# A minibinder for the helix and strand surface of RT761_00070

The binder studied here covers a surface made of one face of a helix near the target's N terminus, together with a loop and a strand near its C terminus. The target is the UPF0102 protein RT761_00070 from Atribacterota, and the binder is a helical miniprotein of 72 residues.

Target sequence: MESTSKRIGQMGEEIASRIVTRRGKMKIIERNYRSRIGEIDIIARDRNTLVFIEVKTRAVLNAGFPEDSVTQYKQEKIRKVALYYLMSHGYNPNSIVFRFDVVSITFTGNDFAHPSIKYYKNAF

Starting binder sequence: DDDPRRNLTAKDLLHDYVEELAEELGVSVAAYRARLAGDEGLRRRVVRRFFAAIVLNDPSEDVVAEFAEELR

Structure prediction before any mutation:
């Protein structure tokens, strides 16, 4: 049984991937990176910069002003997973250029064909 | 670089998808858009493929018609 939340999350990640490649001109290195300490939704390269991307997807009943920010707890977790990724792949975290971006995707009501999409470079 | 990005919509992504298809076919974007403008059946097929690519596999006929009109 697939939950609506899981399907919406999958839609959001596909939308984010397309924005990253087509609009951001980035090369996706990996999607859904998982480690024992956490997960990163998208890892991409923007020229000489590694970009760790969090995808926030939500469905809201009414058009509102949804919170786009990532909590400080989640930010710290993503930073730790990113450092783990860098070390695991032979990068020196003190010499490589990297950043954290957020893609916020909101579906209002039952309309999954008309999402609102925002991209936040250097979000945290 | 802290500038906020423009809001994007699914129609913006559809136009990006059309550019991707033109690239895949080895034709100019302008030539492919001209083909789409003249062929309603092709527009509807491209729209359905676009929605499938973003994991929306059952768009209503009204949604398909709306997005196909975007490509006219």
């Amino acid at each position: 049984m697939e939950s609506t939340s899981k399907r919406i999350g999958q839609m959001g990640e596909e939308i984010a991937s397309r924005i990253v490649t087509r609009r951001g001109k980035m090369k996706i290195i990996e999607r859904n990176y998982r480690s024992r300490i956490g997960e990163i939704d998208i890892i991409a390269r923007d020229r000489n910069t590694l970009v760790f991307i969090e995808v926030k997807t939500r469905a809201v009943l009414n058009a509102g002003f949804p919170e786009d920010s990532v909590t400080q707890y989640k930010q710290e977790k993503i930073r730790k997973v990113a450092l783990y990724y860098l070390m695991s792949h032979g990068y020196n975290p003190n010499s490589i250029v990297f950043r954290f971006d957020v893609v916020s995707i909101t579906f209002t009501g039952n309309d999954f064909a008309h999402p609102s999409i925002k991209y936040y470079k250097n979000a945290f | 670089d802290d500038d906020p990005r423009r809001n994007l919509t699914a129609k913006d992504l559809l136009h990006d998808y059309v550019e991707e298809l033109a690239e895949e076919l080895g034709v100019s974007v302008a030539a492919y858009r001209a083909r789409l403008a003249g062929d309603e059946g092709l527009r509807r097929r491209v729209v359905r493929r676009f929605f499938a690519a973003i994991v929306l596999n059952d768009p209503s006929e009204d949604v398909v018609a709306e997005f196909a009109e975007e490509l006219r």

All structures and binding outcomes described here are computed predictions, and none comes from an assay.

The target's helix presents the nonpolar M11, I15 and I19 beside the charged E14, R18, R22 and R23. Its loop runs from F112 to P115, and its strand continues through I117, K118 and Y119. The starting binder lays its N-terminal loop along that strand, sets helix 1 against the target's helix, and reaches the target's loop with helices 3 and 4. Each mutant is made from the best design so far and compared with it.

## The rim of the interface

The first mutant carries N7M in the binder's N-terminal loop, and the model suggests that this replacement greatly hinders recognition of the target. Binder N7 only grazes target I117 and K118, yet with methionine there the binder cannot be placed reliably. Asparagine often supports a loop's shape through local hydrogen bonds, which the methionine side chain is poorly suited to make. That may matter here, but the target contacts alone do not explain the loss.

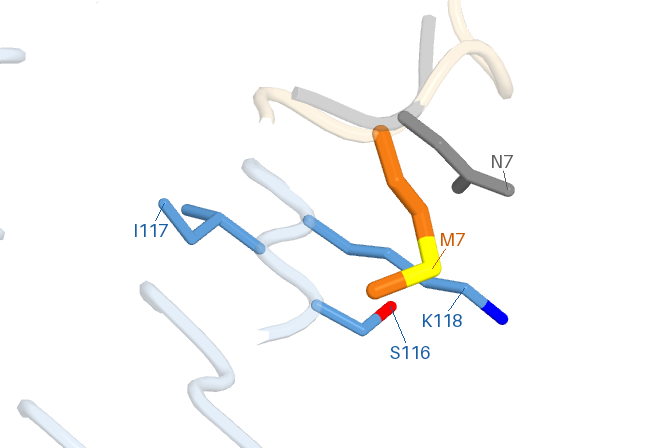
N7M is overlaid on the earlier design's pose near target S116, I117 and K118, with the old side chain gray, the new one orange and the target's residues blue. Dashes in these pictures mark polar contacts in a single prediction; a bond that most other predictions lack is treated as absent in the text.

For E19H, in binder helix 1, the predicted consequence is that binding worsens sharply. Binder E19 makes only marginal contact with target R22, and the histidine mutant has no dependable bound arrangement. Charges attract without close packing, so removing a negative charge near this arginine may cost more than the slight contact implies.

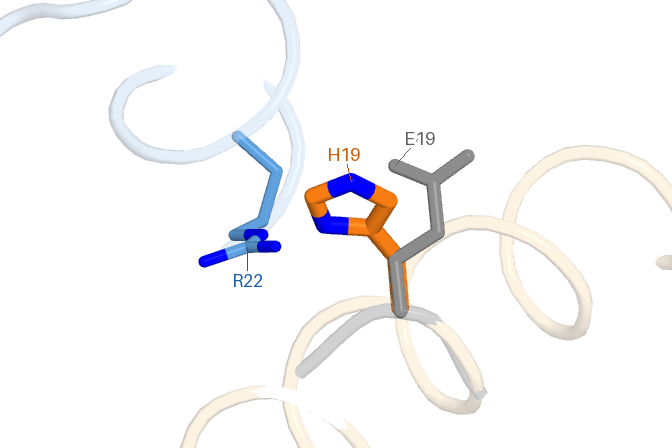
E19H is overlaid on the earlier design's pose beside target R22.

Versus the best design so far, the A53Y mutant, altered in helix 3, is predicted to be much the weaker binder. Binder A53 sits just within reach of target E14 and R18, and with tyrosine the model finds no convincing complex. A plausible reading is that a site that accommodates a methyl group lacks room for an aromatic ring.

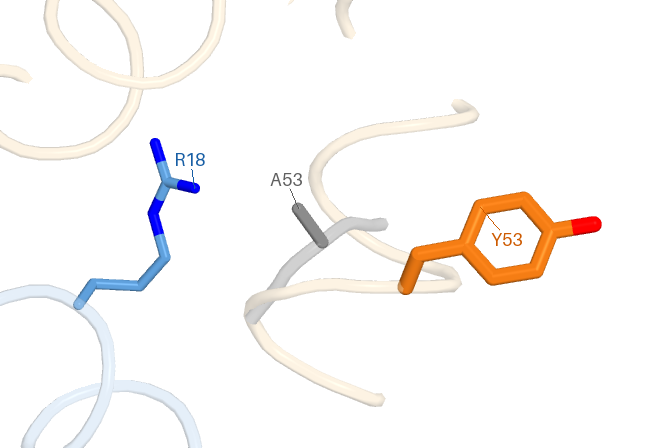
A53Y is shown with target R18.

Given F51M, also in helix 3, the model expects greatly diminished binding. Binder F51 rests against A113 in the target's loop, whereas the methionine mutant cannot be positioned with confidence. Both side chains are hydrophobic, so the difference may lie in shape. A rigid, flat ring could cover the small alanine, or brace the binder's own helices, better than a flexible chain does.

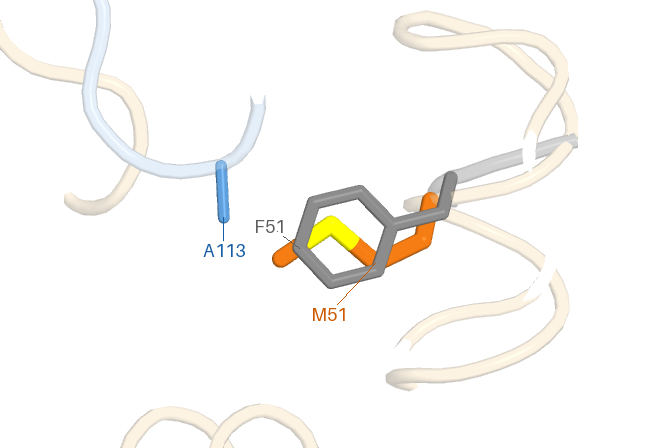
F51M is shown with target A113.

The R5E mutant, changed in the N-terminal loop, looks in the model like neither a better nor a worse binder than the best design so far. Binder R5 lies against target Y119, while E5 instead forms a salt bridge with target R23. Elsewhere, binder Y17 loses its packing against target R18. The new ion pair may roughly repay what is given up, and the replacement is not carried forward.

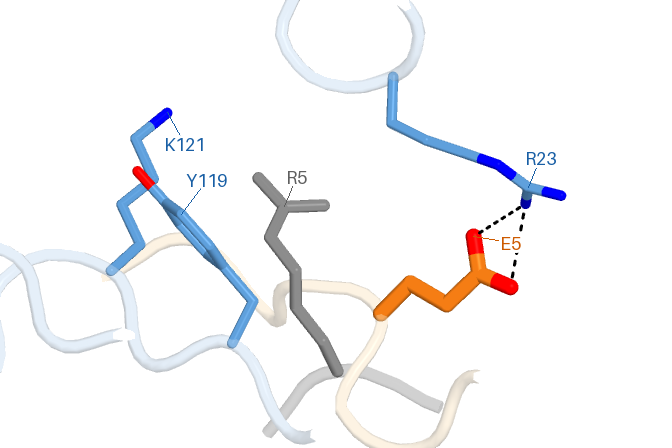
R5E is shown with target R23, Y119 and K121.

The model suggests that E20Q, in helix 1, severely hinders recognition of the target. Binder E20 forms a salt bridge with target R18, and the glutamine mutant yields no trustworthy complex. Glutamine has nearly the size and shape of glutamate and can still form hydrogen bonds, so the comparison points to the negative charge as the useful property.

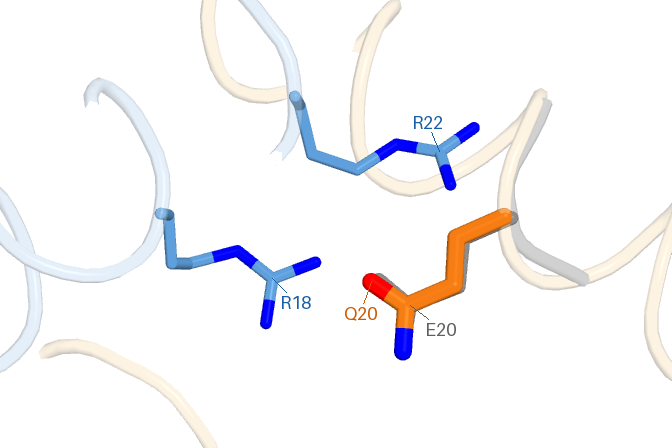
E20Q is overlaid on the earlier design's pose beside target R18 and R22.

## The N-terminal loop and the helix faces

With L8D, in the binder's N-terminal loop, predicted binding becomes far worse. Binder L8 nestles against target I19, R23 and I117, and its backbone forms a hydrogen bond with the backbone of target I117. The aspartate mutant has no well-defined placement. Although target R23 offers a positive charge nearby, stripping water from a carboxylate between isoleucines is probably too costly.

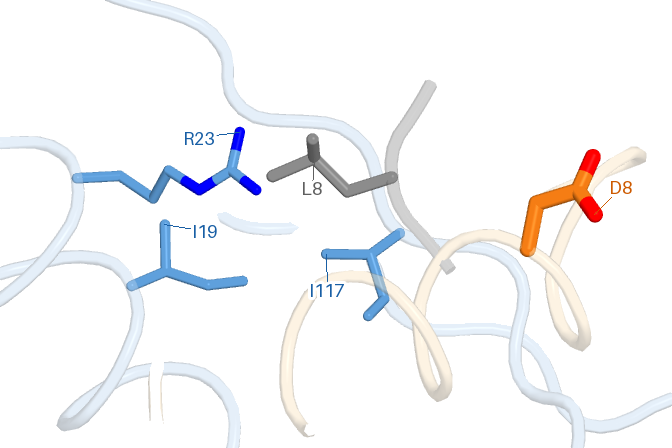
L8D is overlaid on the earlier design's pose among target I19, R23 and I117.

Against the best design so far, the R5V mutant in the same loop is predicted to bind far more weakly. Valine still lies against target Y119, as arginine does, but other contacts shift. Binder Y17, V55 and L56 lose their packing against target R18, E14 and F112 respectively, while binder I54 gains contact with target R18. Because glutamate is tolerated at binder position 5, positive charge is unlikely to be the requirement. The loop may instead prefer a long, polar side chain to a short, branched, nonpolar one.

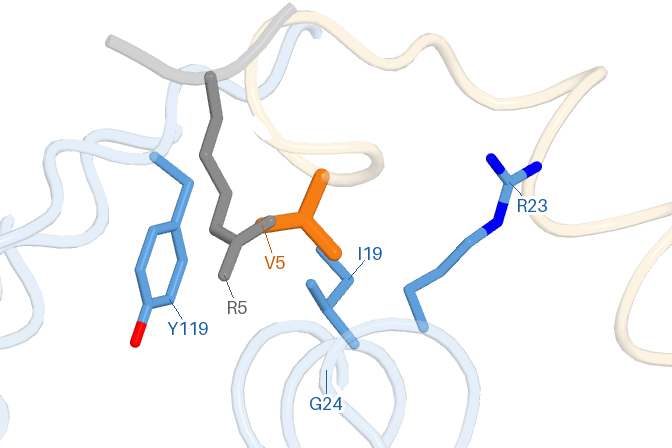
R5V is shown with target I19, R23, G24 and Y119, with the old binder overlaid on the new pose.

Given Y17F in helix 1, the model expects much poorer binding. The replacement removes only a hydroxyl group, and either ring lies against target R18. Farther off, binder V55 loses its packing against target E14. The hydroxyl may suit these charged surroundings, but the contact changes are too modest to account for so large an effect.

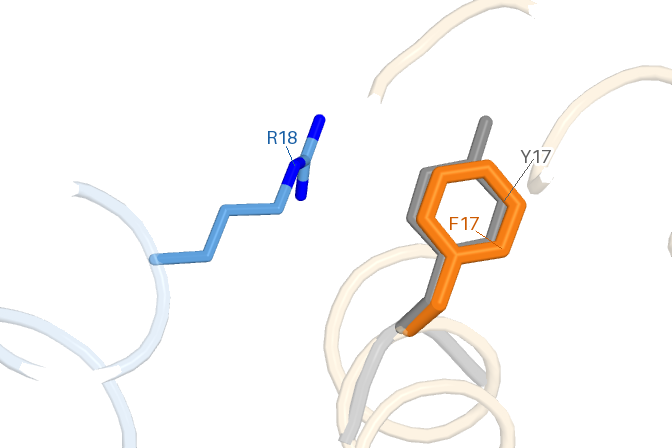
Y17F is shown with target R18.

The L13W mutant, also in helix 1, looks in the prediction like a far worse binder than the best design so far. Binder L13 fits among target I15, I19 and I117, where the target's helix meets its strand. With tryptophan, no bound arrangement is convincing. The indole is probably too large for this hollow and would hold the surrounding surfaces apart.

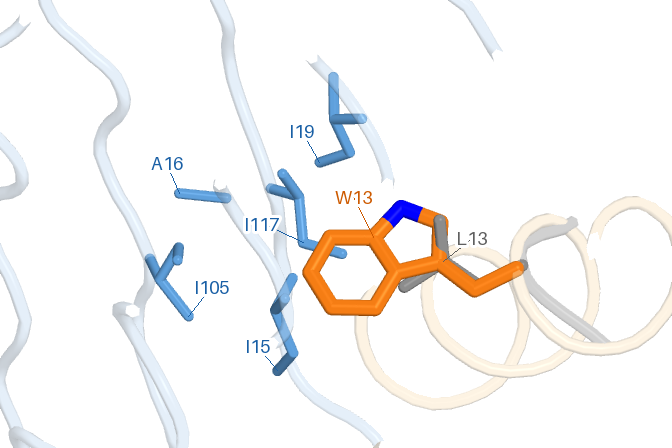
L13W is overlaid on the earlier design's pose among target I15, A16, I19, I105 and I117.

The model suggests that I54S, at the end of helix 3, strongly impairs recognition of the target. Binder I54 presses against target I15, and the serine mutant cannot be placed reliably. A small, polar side chain would leave that nonpolar surface poorly covered, which is a likely reason for the loss.

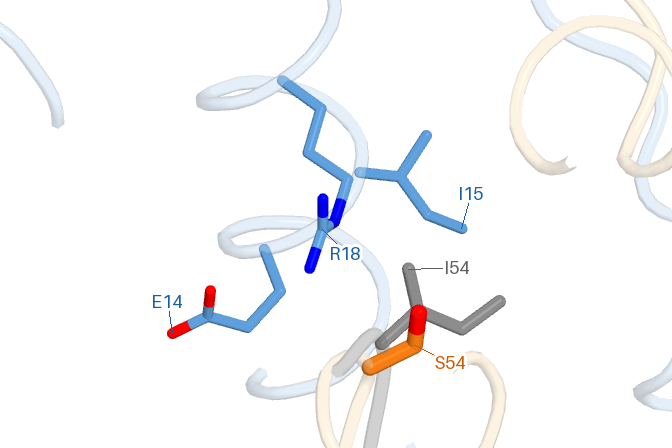
I54S is shown with target E14, I15 and R18.

For L13M in helix 1, the computed result is that binding worsens greatly. Leucine's contacts with target I15, I19 and I117 give way to an uncertain complex. Methionine is close to leucine in volume, so excess bulk cannot explain both this mutant and the tryptophan one. Together they suggest that the hollow favors leucine's compact, branched shape, and that hydrophobicity alone is insufficient.

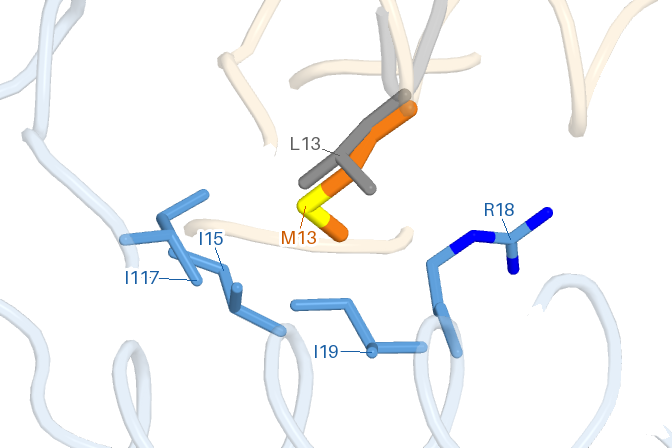
L13M is overlaid on the earlier design's pose among target I15, R18, I19 and I117.

Compared with the best design so far, the loop mutant L8R is expected to be a much weaker binder. Leucine packs against target I19, R23 and I117, whereas arginine leaves the model without a dependable complex. It would bring a charge onto nonpolar surface and could also repel target R23. Since aspartate fares badly too, this site appears to disfavor charge of either sign.

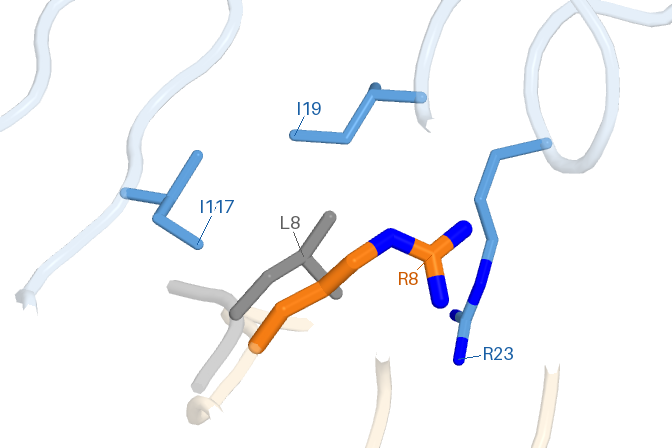
L8R is overlaid on the earlier design's pose among target I19, R23 and I117.

## Along the target's helix

Given V55Q, in the loop after binder helix 3, the model expects improved binding. Both valine and glutamine lie against target M11 and E14, so no new partner explains the gain. Glutamine's methylene groups and polar tip may suit a spot where nonpolar and charged surfaces meet, at least in this version of the binder. The mutant replaces the starting sequence as the best design so far.

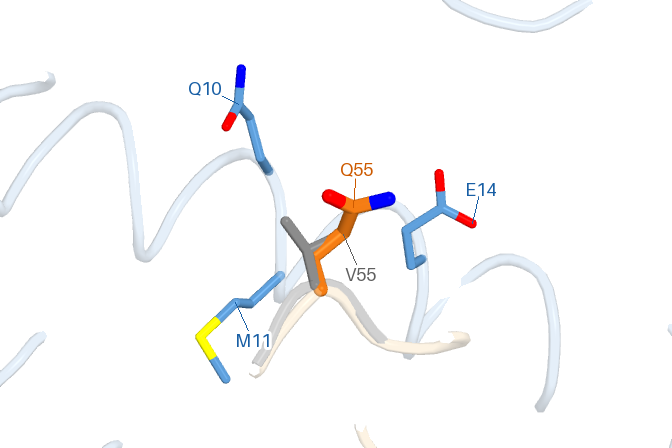
V55Q is shown with target Q10, M11 and E14.

The Y17F mutant, now made with Q55 in place, looks in the model like a far worse binder than the best design so far. Here binder Y17 only brushes target R18, and F17 keeps no consistent contact with the target. Binder L13, one helical turn away, also loses its packing against target I19 and I117. The poor result in both backgrounds suggests that the hydroxyl helps seat the binder, though how it does so is unclear. Tyrosine stays.

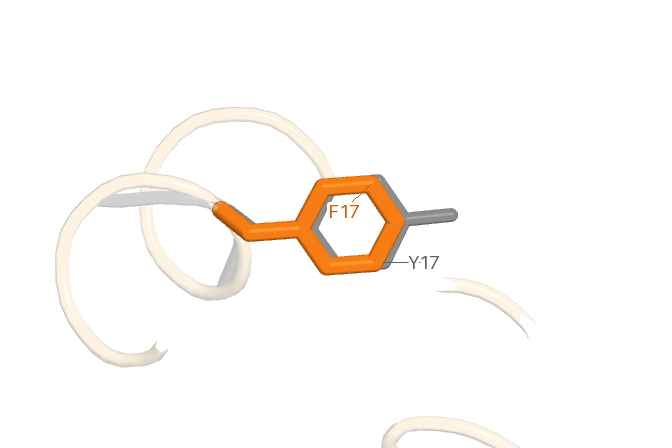
Y17F is shown with the old binder overlaid on the new pose and no target residue near enough to draw.

## Where the target's helix, loop and strand meet

The model suggests that L8F, in the N-terminal loop, enhances recognition of the target. Phenylalanine keeps leucine's contacts with target I19, R23 and I117, along with the backbone hydrogen bond to target I117. The ring probably covers the same patch more fully, and aromatic faces also pair well with arginine. This fits the apparent preference for an uncharged, nonpolar residue seen with aspartate and arginine. L8F is carried forward with V55Q.

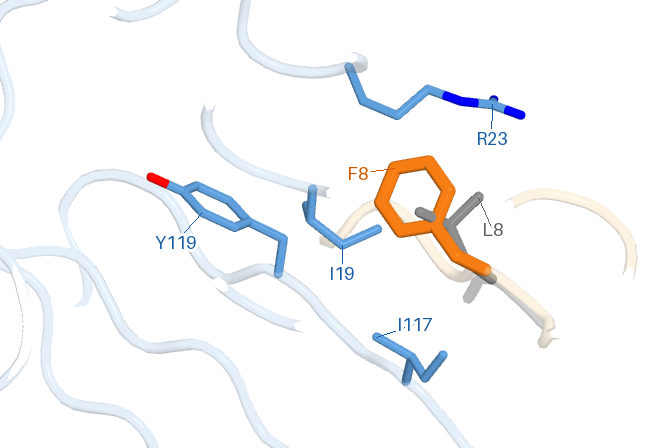
L8F is shown with target I19, R23, I117 and Y119.

For A10L, near the start of helix 1, the predicted consequence is that binding improves. Binder A10 scarcely reaches target A113, P115 and I117, whereas leucine packs against target I15, A113 and P115. It appears to fill spare room between the target's helix and loop. Binder F51 loses its packing against target A113, and binder F67 against target H114, but the new contacts seem to outweigh these losses. A10L joins the best design so far.

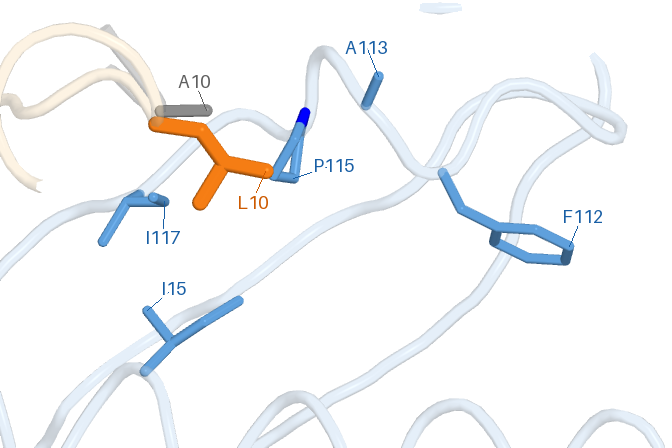
A10L is shown with target I15, F112, A113, P115 and I117.

## The turn from helix 3 into its loop

Versus the best design so far, the Q55V mutant, which restores the original loop residue, is predicted to be about an equally good binder. In this background binder Q55 rests against target M11, while valine only skims target R7, Q10, M11 and E14. Glutamine's earlier advantage therefore seems to depend on context, perhaps mattering less once binder F8 and L10 are present. With no gain from reverting, Q55 stays.

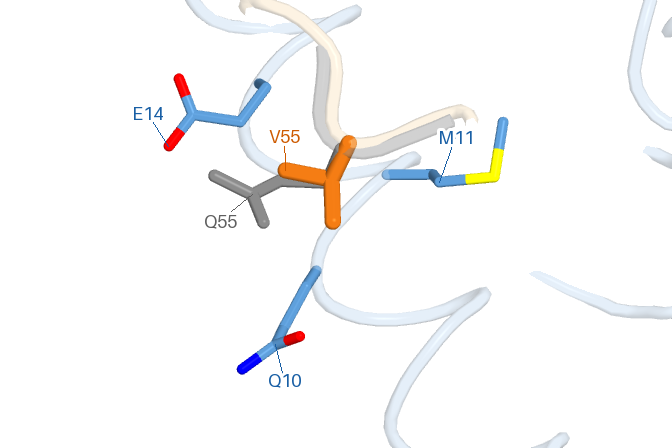
Q55V is shown with target Q10, M11 and E14.

Given I54V in helix 3, the model expects essentially unaltered binding. Valine is one carbon smaller than isoleucine but lies against target I15 just the same. Set beside the serine mutant, this suggests that the position needs a nonpolar, perhaps branched, side chain and allows some latitude in length. The binder keeps I54.

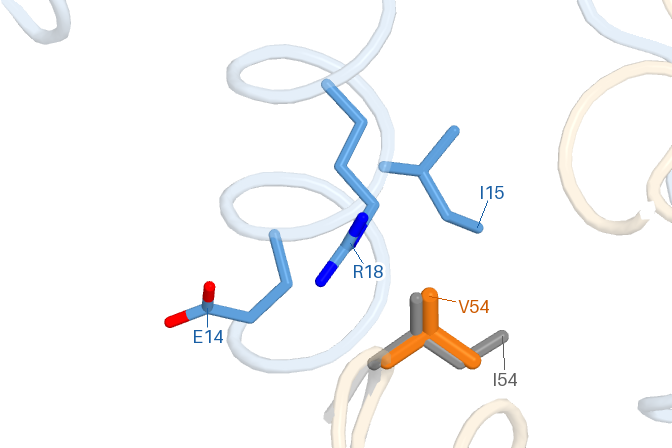
I54V is shown with target E14, I15 and R18.

## The interface as a whole

The best design overall carries L8F, A10L and V55Q. It is predicted to bind far better than the starting design, and its interface is modelled with confidence.

Final binder sequence: DDDPRRNFTLKDLLHDYVEELAEELGVSVAAYRARLAGDEGLRRRVVRRFFAAIQLNDPSEDVVAEFAEELR

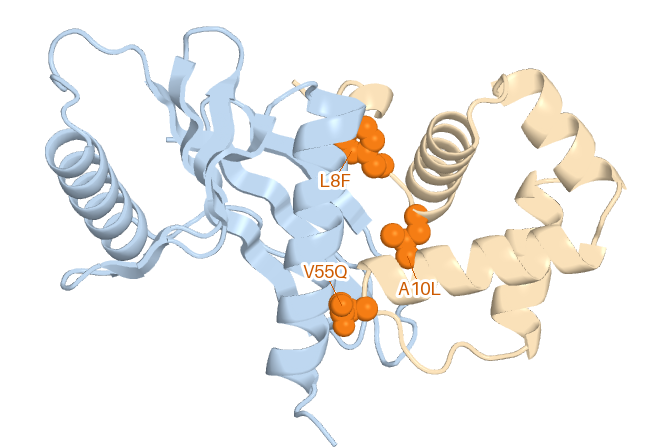
The final complex is shown with the target pale blue, the binder pale orange and the side chains changed by L8F, A10L and V55Q as orange spheres.

The predictions favor a closely fitted nonpolar center. Binder position 8 does best with phenylalanine over target I19, R23 and I117, with the backbones of binder R6 and F8 hydrogen bonded to the target's strand. Binder position 10 favors leucine, which spans target I15, A113 and P115. Binder position 13 also favors leucine, against target I15 and I19, while position 54 accepts isoleucine or valine against target I15.

Beside this center, the predictions favor acidic residues facing the target's arginines. In the final model, binder D16 pairs with target R23, binder E20 with target R18 and R22, and binder E23 with target R22, although of these only E20 is tested by replacement. Binder L56, V63 and F67 gather around target A113, and binder E66 forms a hydrogen bond with target H114, all likewise untested. At binder position 55, near target M11, glutamine is predicted to match or exceed valine, depending on the background.

The changes to avoid, according to the predictions, are charge at binder position 8, tryptophan or methionine at 13, serine at 54, a bulky ring at 53, valine at 5, and loss of the negative charge at 19 or 20. The predictions also favor keeping binder N7, Y17 and F51, since the replacements tried there are costly even though these residues make little direct contact with the target.